The target is a DUF6879 domain-containing protein from Micromonosporaceae.

Target sequence: MQMGELQRRLSTAARSVFRLETLTAYNAAGEVDLLRDFHAGRPLPPRTPETDPWLRMVADSVQAGTRWSRVHVLHRPLSDYLRFELLGYHGNVAAGEDVRIADRATAPEALGALRQDFWLLDDEFGVIIEYDGEGRRLAMEPTRDVGSLIEQRDLAMTHSIPLRDYLPTVQDELRRSW

Starting minibinder sequence: MELEEFLKSADPDDKFDFNLELHEKLYEAYEANPNISEEEAERFYQEAIKEVMEKMEKRKKEEKQ

Here is the predicted structure of the unmutated complex.
């Protein structure tokens, strides 16, 4: 499956879109300049539907009545990439996405099984995403056999909290370490 | 204080806190005014940068005491 086909399916999903993220770092070509600025401590521009076509797609879909949610299953200490990604999630939340964090330490046995990245659309269509050891996307595998993806989504959601509630807990821990 | 001076003295954790506090402030403002003009958003962005830098410098000073 190609990225253009994925974006078409995401934009036309009628009821729900869910993303599971399980990696500590992703290697996306479009993030190189932003990551450089982030590491320098420079203020990053806000991501909005007016400046980010992806967020425009999300906002339009949410306005049409589709529920968007995402869980990132992560562990501490947070990598530099995860710090960058948590910052960027403010834009997703503002576009209407329910962004949630599942910290592996809170339920190690349950969350230990969640090692597969995927999209789940309308509980009917899935896209399993394969990555290499450096976080580069290798493949996107479409499937209509979504039973396992639904179970993984429900497990992730059960052990997740909203981003807004997660960020204060991370900042307290980071200040103790700093 | 100028941004470049702040960045020279900031450690990595200060840099993360700066961007996090800045983004929380910016997105709260967008939520309150979703029709903000591009020009008004830019002015608020520059003001927010200064406010967060000053807040962080004040907090660091108090922690040393």
């Amino acid at each position: 499956m190609q990225m253009g086909e994925l974006q078409r399916r995401l934009s036309t999903a009628a009821r729900s879109v869910f993303r599971l993220e399980t990696l500590t770092a992703y290697n996306a070509a479009g993030e190189v300049d932003l990551l450089r600025d982030f590491h320098a401590g420079r203020p990053l521009p806000p991501r909005t539907p007016e400046t980010d076509p992806w967020l425009r797609m999300v906002a339009d879909s949410v306005q049409a009545g589709t529920r968007w949610s995402r869980v990132h299953v992560l562990h501490r200490p947070l990598s530099d990439y995860l710090r960058f990604e948590l910052l960027g999630y403010h834009g997703n939340v503002a576009a209407g996405e329910d962004v949630r964090i599942a910290d592996r330490a809170t339920a190690p046995e349950a969350l230990g099984a969640l090692r597969q990245d995927f999209w789940l659309l309308d509980d009917e269509f899935g896209v399993i995403i394969e990555y290499d050891g450096e976080g580069r996307r290798l493949a996107m595998e479409p499937t209509r056999d979504v039973g396992s993806l639904i179970e993984q989504r429900d497990l992730a959601m059960t052990h997740s909290i909203p981003l807004r509630d997660y960020l204060p807990t991370v900042q307290d821990e980071l200040r103790r370490s700093w | 204080m100028e941004l470049e001076e702040f960045l020279k003295s900031a450690d990595p954790d200060d840099k993360f806190d700066f961007n996090l506090e800045l983004h929380e402030k910016l997105y709260e403002a967008y939520e309150a005014n979703p029709n903000i003009s591009e020009e008004e958003a830019e002015r608020f962005y520059q003001e927010a940068i200064k406010e967060v830098m000053e807040k962080m410098e004040k907090r660091k000073k108090e922690e040393k005491q």

All structures and binding effects described here are computed predictions, and none has been measured experimentally.

## Mutant 1: positions 13 and 24

With asparagine in place of Asp13 and alanine in place of Glu24, the design is expected to be a weaker binder than the starting sequence, which remains the reference. Asp13 forms a salt bridge with target Arg83 and a hydrogen bond to Trp178, while Glu24 rests against target His90. The mutant cannot be placed reliably on the target, so the lost salt bridge is only a possible cause.

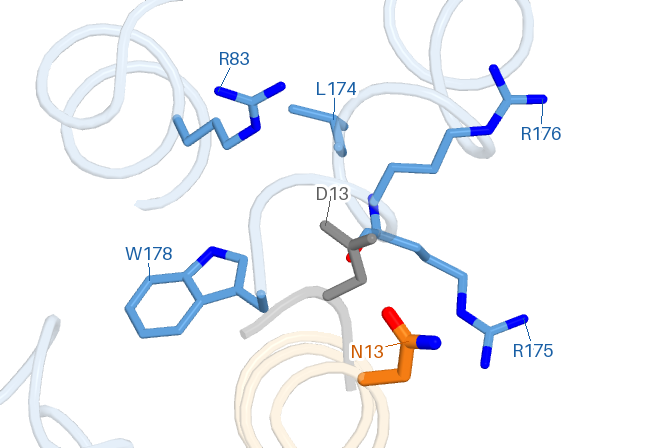
Asparagine (orange) in place of binder Asp13 (gray), with target residues including Arg83 and Trp178 in blue. These views use one predicted model apiece and draw its polar contacts as dashes; the discussion ignores those that don't recur across predictions.

## Mutant 2: positions 12 and 20

Glycine goes in place of Pro12 and tyrosine in place of Leu20, and the modelled interface improves greatly, making this the reference. Leu20 touches only target Gln171. Tyrosine lies against target Arg83, Leu87, Leu174 and Arg175 and hydrogen-bonds to the backbone of Arg83 and Leu87. A large ring with a polar tip seems well suited to this mix of greasy side chains and accessible backbone. Position 12 makes no lasting contact either way, though glycine could contribute by changing the binder's backbone.

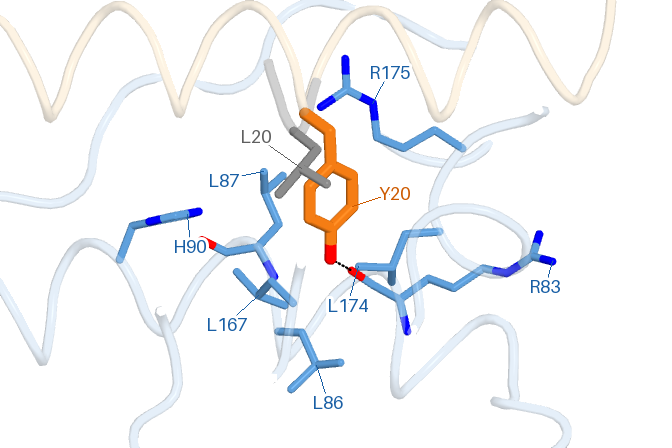
Tyrosine in place of binder Leu20, with target Arg83, Leu87, Leu174 and Arg175.

## Mutant 3: positions 19 and 26

Threonine in place of Asn19, with isoleucine in place of Leu26, is far inferior by the score and is dropped. In the reference, Asn19 hydrogen-bonds to the target backbone at Arg42 and Leu44, and Leu26 meets target Pro46. No dependable binding arrangement emerges for the mutant. Both new side chains branch close to the backbone, which may spoil their reach or fit.

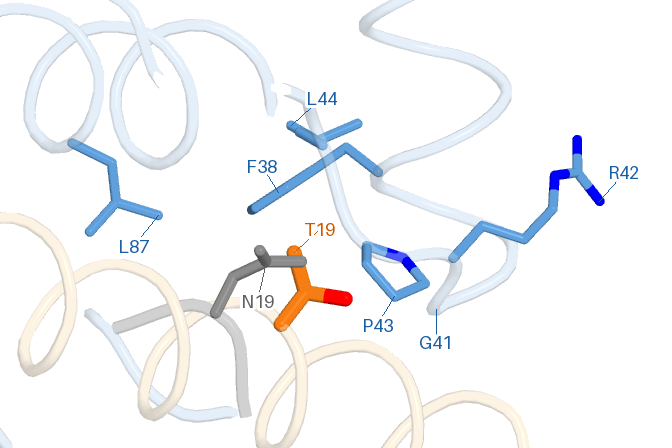
Threonine in place of binder Asn19, with target Phe38, Arg42, Leu44 and Leu87.

## Mutant 4: positions 13 and 41

Glutamate in place of Asp13 and serine in place of Ala41 leave the modelled interface essentially unchanged, and neither is kept. In the current reference Asp13 pairs with target Arg176, and the longer glutamate preserves that salt bridge. Neither alanine nor serine at position 41 engages the target consistently.

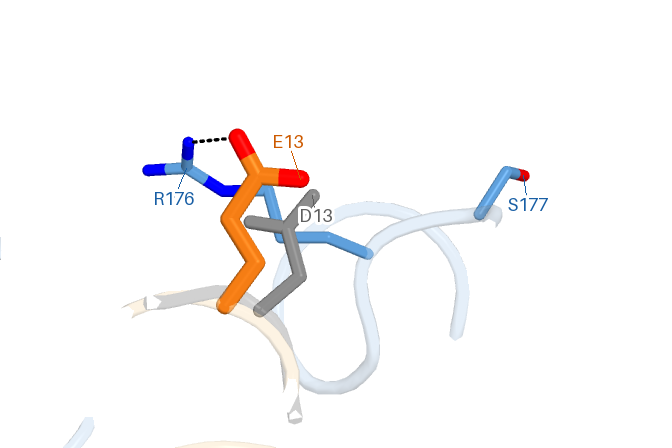
Glutamate in place of binder Asp13, with target Arg176 and Ser177.

## Mutant 5: positions 16 and 41

The mutant with leucine in place of Phe16 and glutamine in place of Ala41 is expected to be a stronger binder, and both replacements carry forward. Leucine keeps the contact with target Phe38 but gives up Arg83. Glutamine hydrogen-bonds to target Thr48 and Glu50, where alanine has no steady contact. These bonds plausibly outweigh the losses, including binder Asp13's salt bridge, but the two replacements are not tested separately.

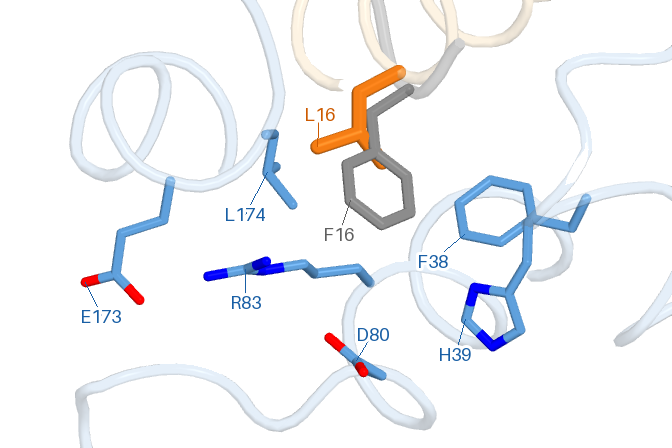
Leucine in place of binder Phe16, with target Phe38, His39 and Arg83.

## Mutant 6: positions 24 and 59

With leucine in place of Glu24 and glutamine in place of Arg59, the modelled interface deteriorates sharply, so the reference stands. Glu24 by now forms a salt bridge with target Arg175, whereas Arg59 has no regular partner on the target. Leucine cannot supply that charge, a likely cost, although the predicted complex is too uncertain to confirm it.

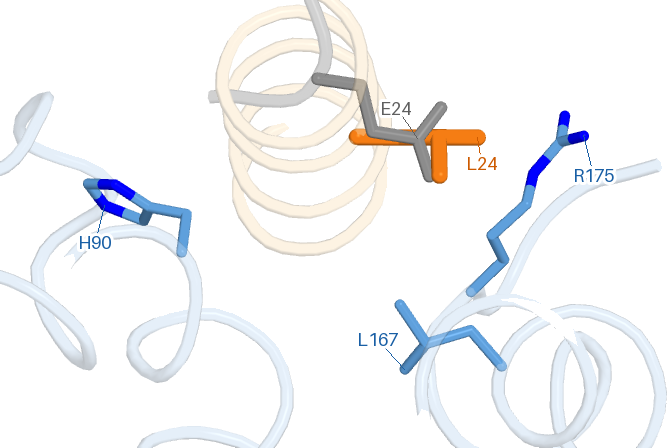
Leucine in place of binder Glu24, with target His90, Leu167 and Arg175.

## Mutant 7: positions 30 and 63

Putting aspartate in place of Tyr30 and leucine in place of Glu63 gives a design that is inferior by the score and is set aside. The tyrosine covers target Pro46 and Thr48, while aspartate merely grazes Ala94. Binder Tyr20 also loses its backbone hydrogen bonds. Position 63 stays out of the interface, which suggests that the trouble lies in offering proline a small charged group instead of a ring.

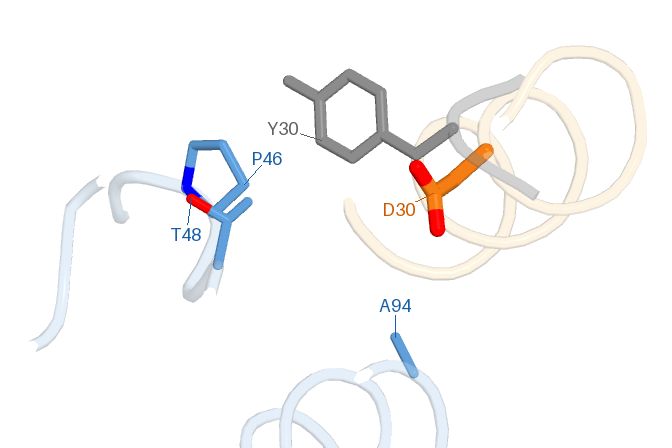
Aspartate in place of binder Tyr30, with target Pro46, Thr48 and Ala94.

## Mutant 8: positions 17 and 38

Asparagine in place of Asp17, together with lysine in place of Glu38, is superior by the score and becomes the reference. Residue 17 sits against target Arg175 before and after. Glu38 only brushes target Glu50 and Thr51, whereas lysine settles onto Thr51 and may relieve repulsion near Glu50. Binder Asn19 gains contact with target Pro43 and Leu44, and binder Tyr20 with target Phe38. Either replacement could be responsible.

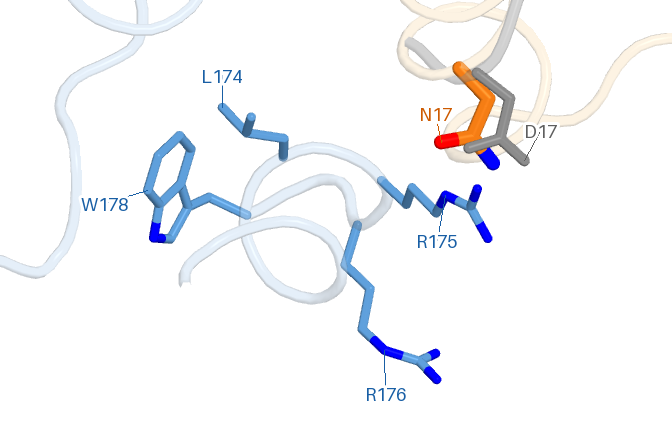
Asparagine in place of binder Asp17, with target Leu174, Arg175, Arg176 and Trp178.

## Mutant 9: positions 7 and 16

With serine in place of Leu7 and valine in place of Leu16, a much weaker binder is expected, and both leucines stay. Leu7 lies along target Gly41 and Arg42, which serine hardly reaches. Valine keeps target Phe38 and picks up Arg83, but loses the stretch from Arg175 to Ser177. Shrinking both side chains probably leaves too little nonpolar surface against these loops.

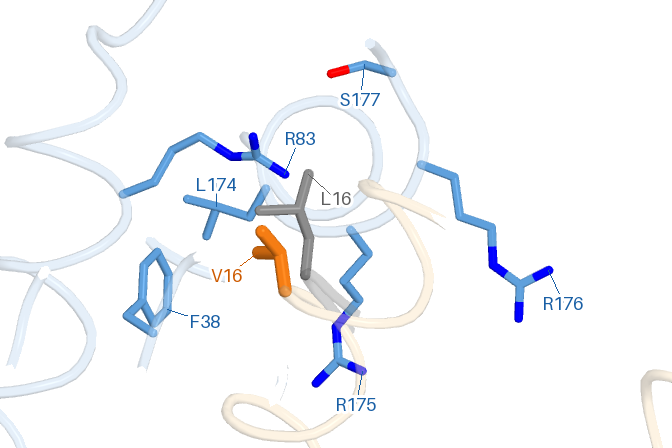
Valine in place of binder Leu16, with target Phe38, Arg83 and Leu174 through Ser177.

## Mutant 10: positions 30 and 41

Glutamate goes in place of both Tyr30 and Gln41, and the modelled interface deteriorates severely, leaving the reference as it is. Glu30 abandons target Pro46 and Thr48 for a faint touch on Ala94. Glu41 loses the hydrogen bonds to target Thr48 and Glu50. Glutamate is about the size of glutamine, but it lacks the amide's hydrogen-bond donor and is probably repelled by Glu50.

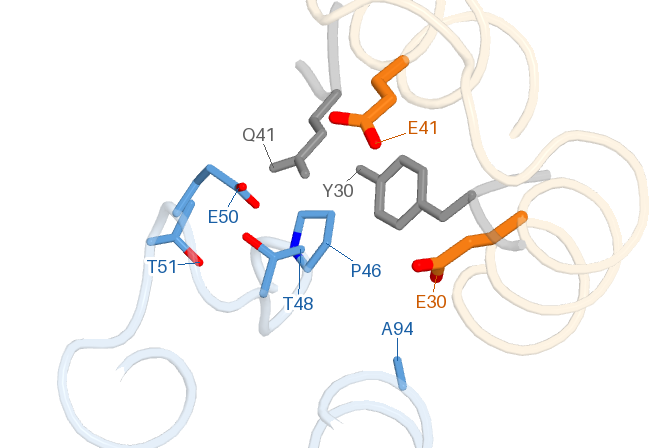
Glutamates in place of binder Tyr30 and Gln41, with target Pro46, Thr48, Glu50 and Ala94.

## Mutant 11: positions 26 and 41

Valine in place of Leu26 and tyrosine in place of Gln41 make the design far inferior by the score, and neither is retained. Valine still meets target Pro46, though binder Tyr30 no longer does. Tyr41 contacts target Thr48 and Thr51 and hydrogen-bonds to the Pro46 backbone, but forfeits glutamine's bonds to Thr48 and Glu50. The new contacts apparently do not compensate for those displaced.

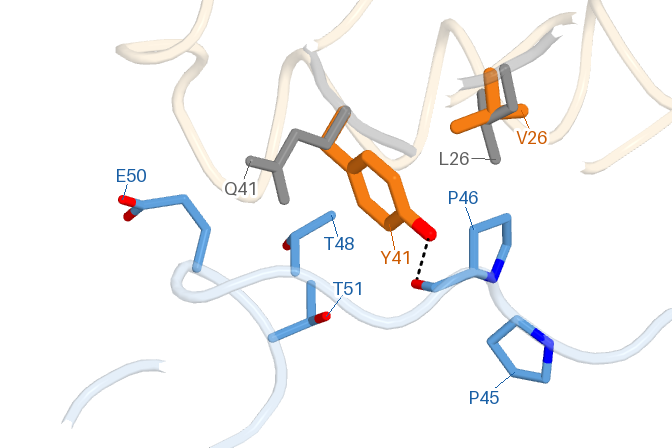
Valine in place of binder Leu26 and tyrosine in place of Gln41, with target Pro46, Thr48, Glu50 and Thr51.

## Mutant 12: positions 20 and 30

A mutant carrying serine in place of Tyr20 and leucine in place of Tyr30 is expected to be a far weaker binder and is discarded. Serine touches only target Arg175, losing Phe38, Leu87, Leu174 and the backbone hydrogen bonds. Leu30 just skims target Pro46 and Thr48, so hydrophobicity alone may not suffice there. Binder Asn19 also loses its hydrogen bonds, suggesting that the disruption spreads.

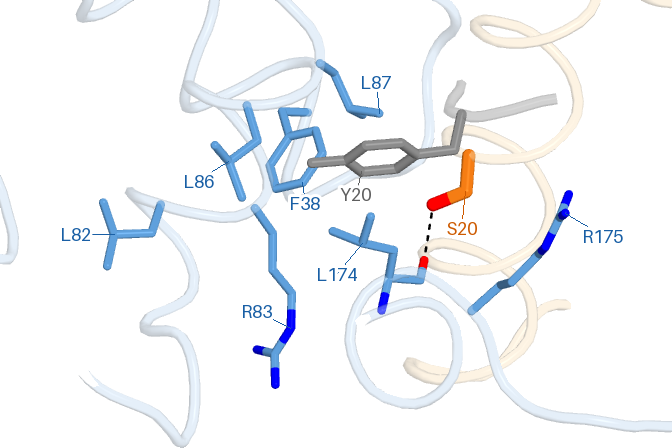
Serine in place of binder Tyr20, with target Phe38, Arg83, Leu87, Leu174 and Arg175.

## Mutant 13: positions 19 and 20

When leucine goes in place of Asn19 and valine in place of Tyr20, the modelled interface deteriorates drastically, and the reference holds. Both original residues contact target Phe38 and Leu87 while hydrogen-bonding to the target backbone. Purely hydrocarbon side chains cannot make such bonds, which may be why the prediction settles on no convincing complex.

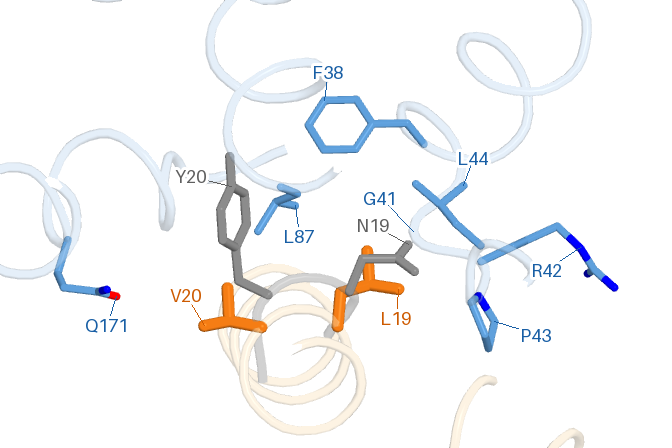
Leucine in place of binder Asn19 and valine in place of Tyr20, with target Phe38, Arg42, Leu44 and Leu87.

## Mutant 14: positions 7 and 26

Asparagine in place of Leu7, paired with arginine in place of Leu26, is greatly inferior by the score and goes no further. The leucines rest on one target loop, Leu7 at Gly41 and Arg42 and Leu26 at Pro46. Polar side chains are presumably costly to bury there, but the mutant's placement is too doubtful to show new contacts.

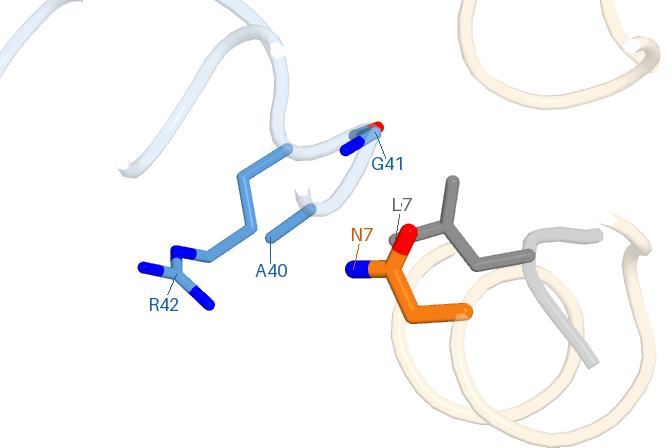
Asparagine in place of binder Leu7, with target Ala40, Gly41 and Arg42.

## Mutant 15: positions 20 and 31

With arginine in place of Tyr20 and phenylalanine in place of Glu31, the design is expected to be a much weaker binder and is not adopted. Arginine reaches target Leu174 and Arg175, but loses tyrosine's backbone hydrogen bonds and puts its positive charge beside that of Arg175. Glu31 scarcely meets target Arg164, while phenylalanine lies against Val93 and Ala94. Any benefit from that patch seems outweighed by the losses at position 20.

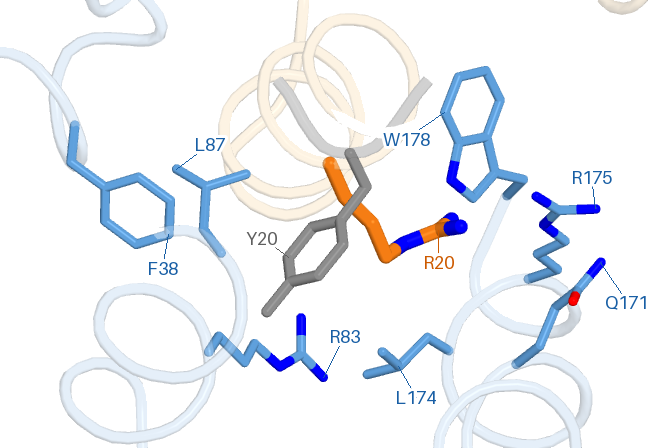
Arginine in place of binder Tyr20, with target Phe38, Leu87, Leu174 and Arg175.

## What the predictions favor

The best design is mutant 8, far superior to the start by the score. It carries Gly12, Leu16, Asn17, Tyr20, Lys38 and Gln41 as replacements.

Final sequence: MELEEFLKSADGDDKLNFNYELHEKLYEAYEANPNISKEEQERFYQEAIKEVMEKMEKRKKEEKQ

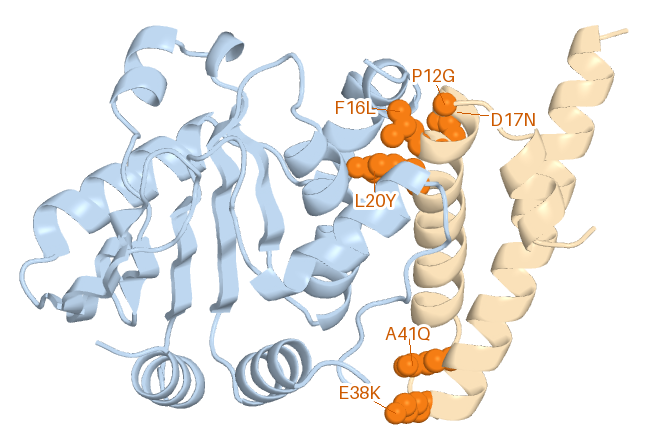
The final complex, with the target pale blue, the binder pale orange and side chains that differ from the start as orange spheres.

The predictions favor a second binder helix that combines close packing with hydrogen bonds to the target backbone. Asn19 supplies an amide for target Arg42 and Leu44. Tyr20 sets a ring among target Phe38, Leu87 and Leu174 while bonding to Arg83 and Leu87. Binder His23 and Tyr27, and Tyr45 on the third helix, follow the same pattern, although they are never varied.

Along the target loop from Gly41 to Thr48, the preference is for substantial nonpolar surface: leucines at binder positions 7 and 26 and an aromatic ring at 30. Binder Leu16 covers target Phe38. Near target Glu50 and Thr51, the favored design has a neutral hydrogen-bond donor, Gln41, and a positive Lys38. Position 13 accepts either acid, and Glu24 looks worth keeping, since both mutants lacking it fare worse.

The predictions argue against acids at binder positions 30 and 41, a bulky ring at 41, and smaller or polar residues at 7 and 26. They also disfavor replacing Asn19 or putting a small, aliphatic or positive side chain at 20. Because every mutant pairs two replacements, these preferences for individual positions remain inferences.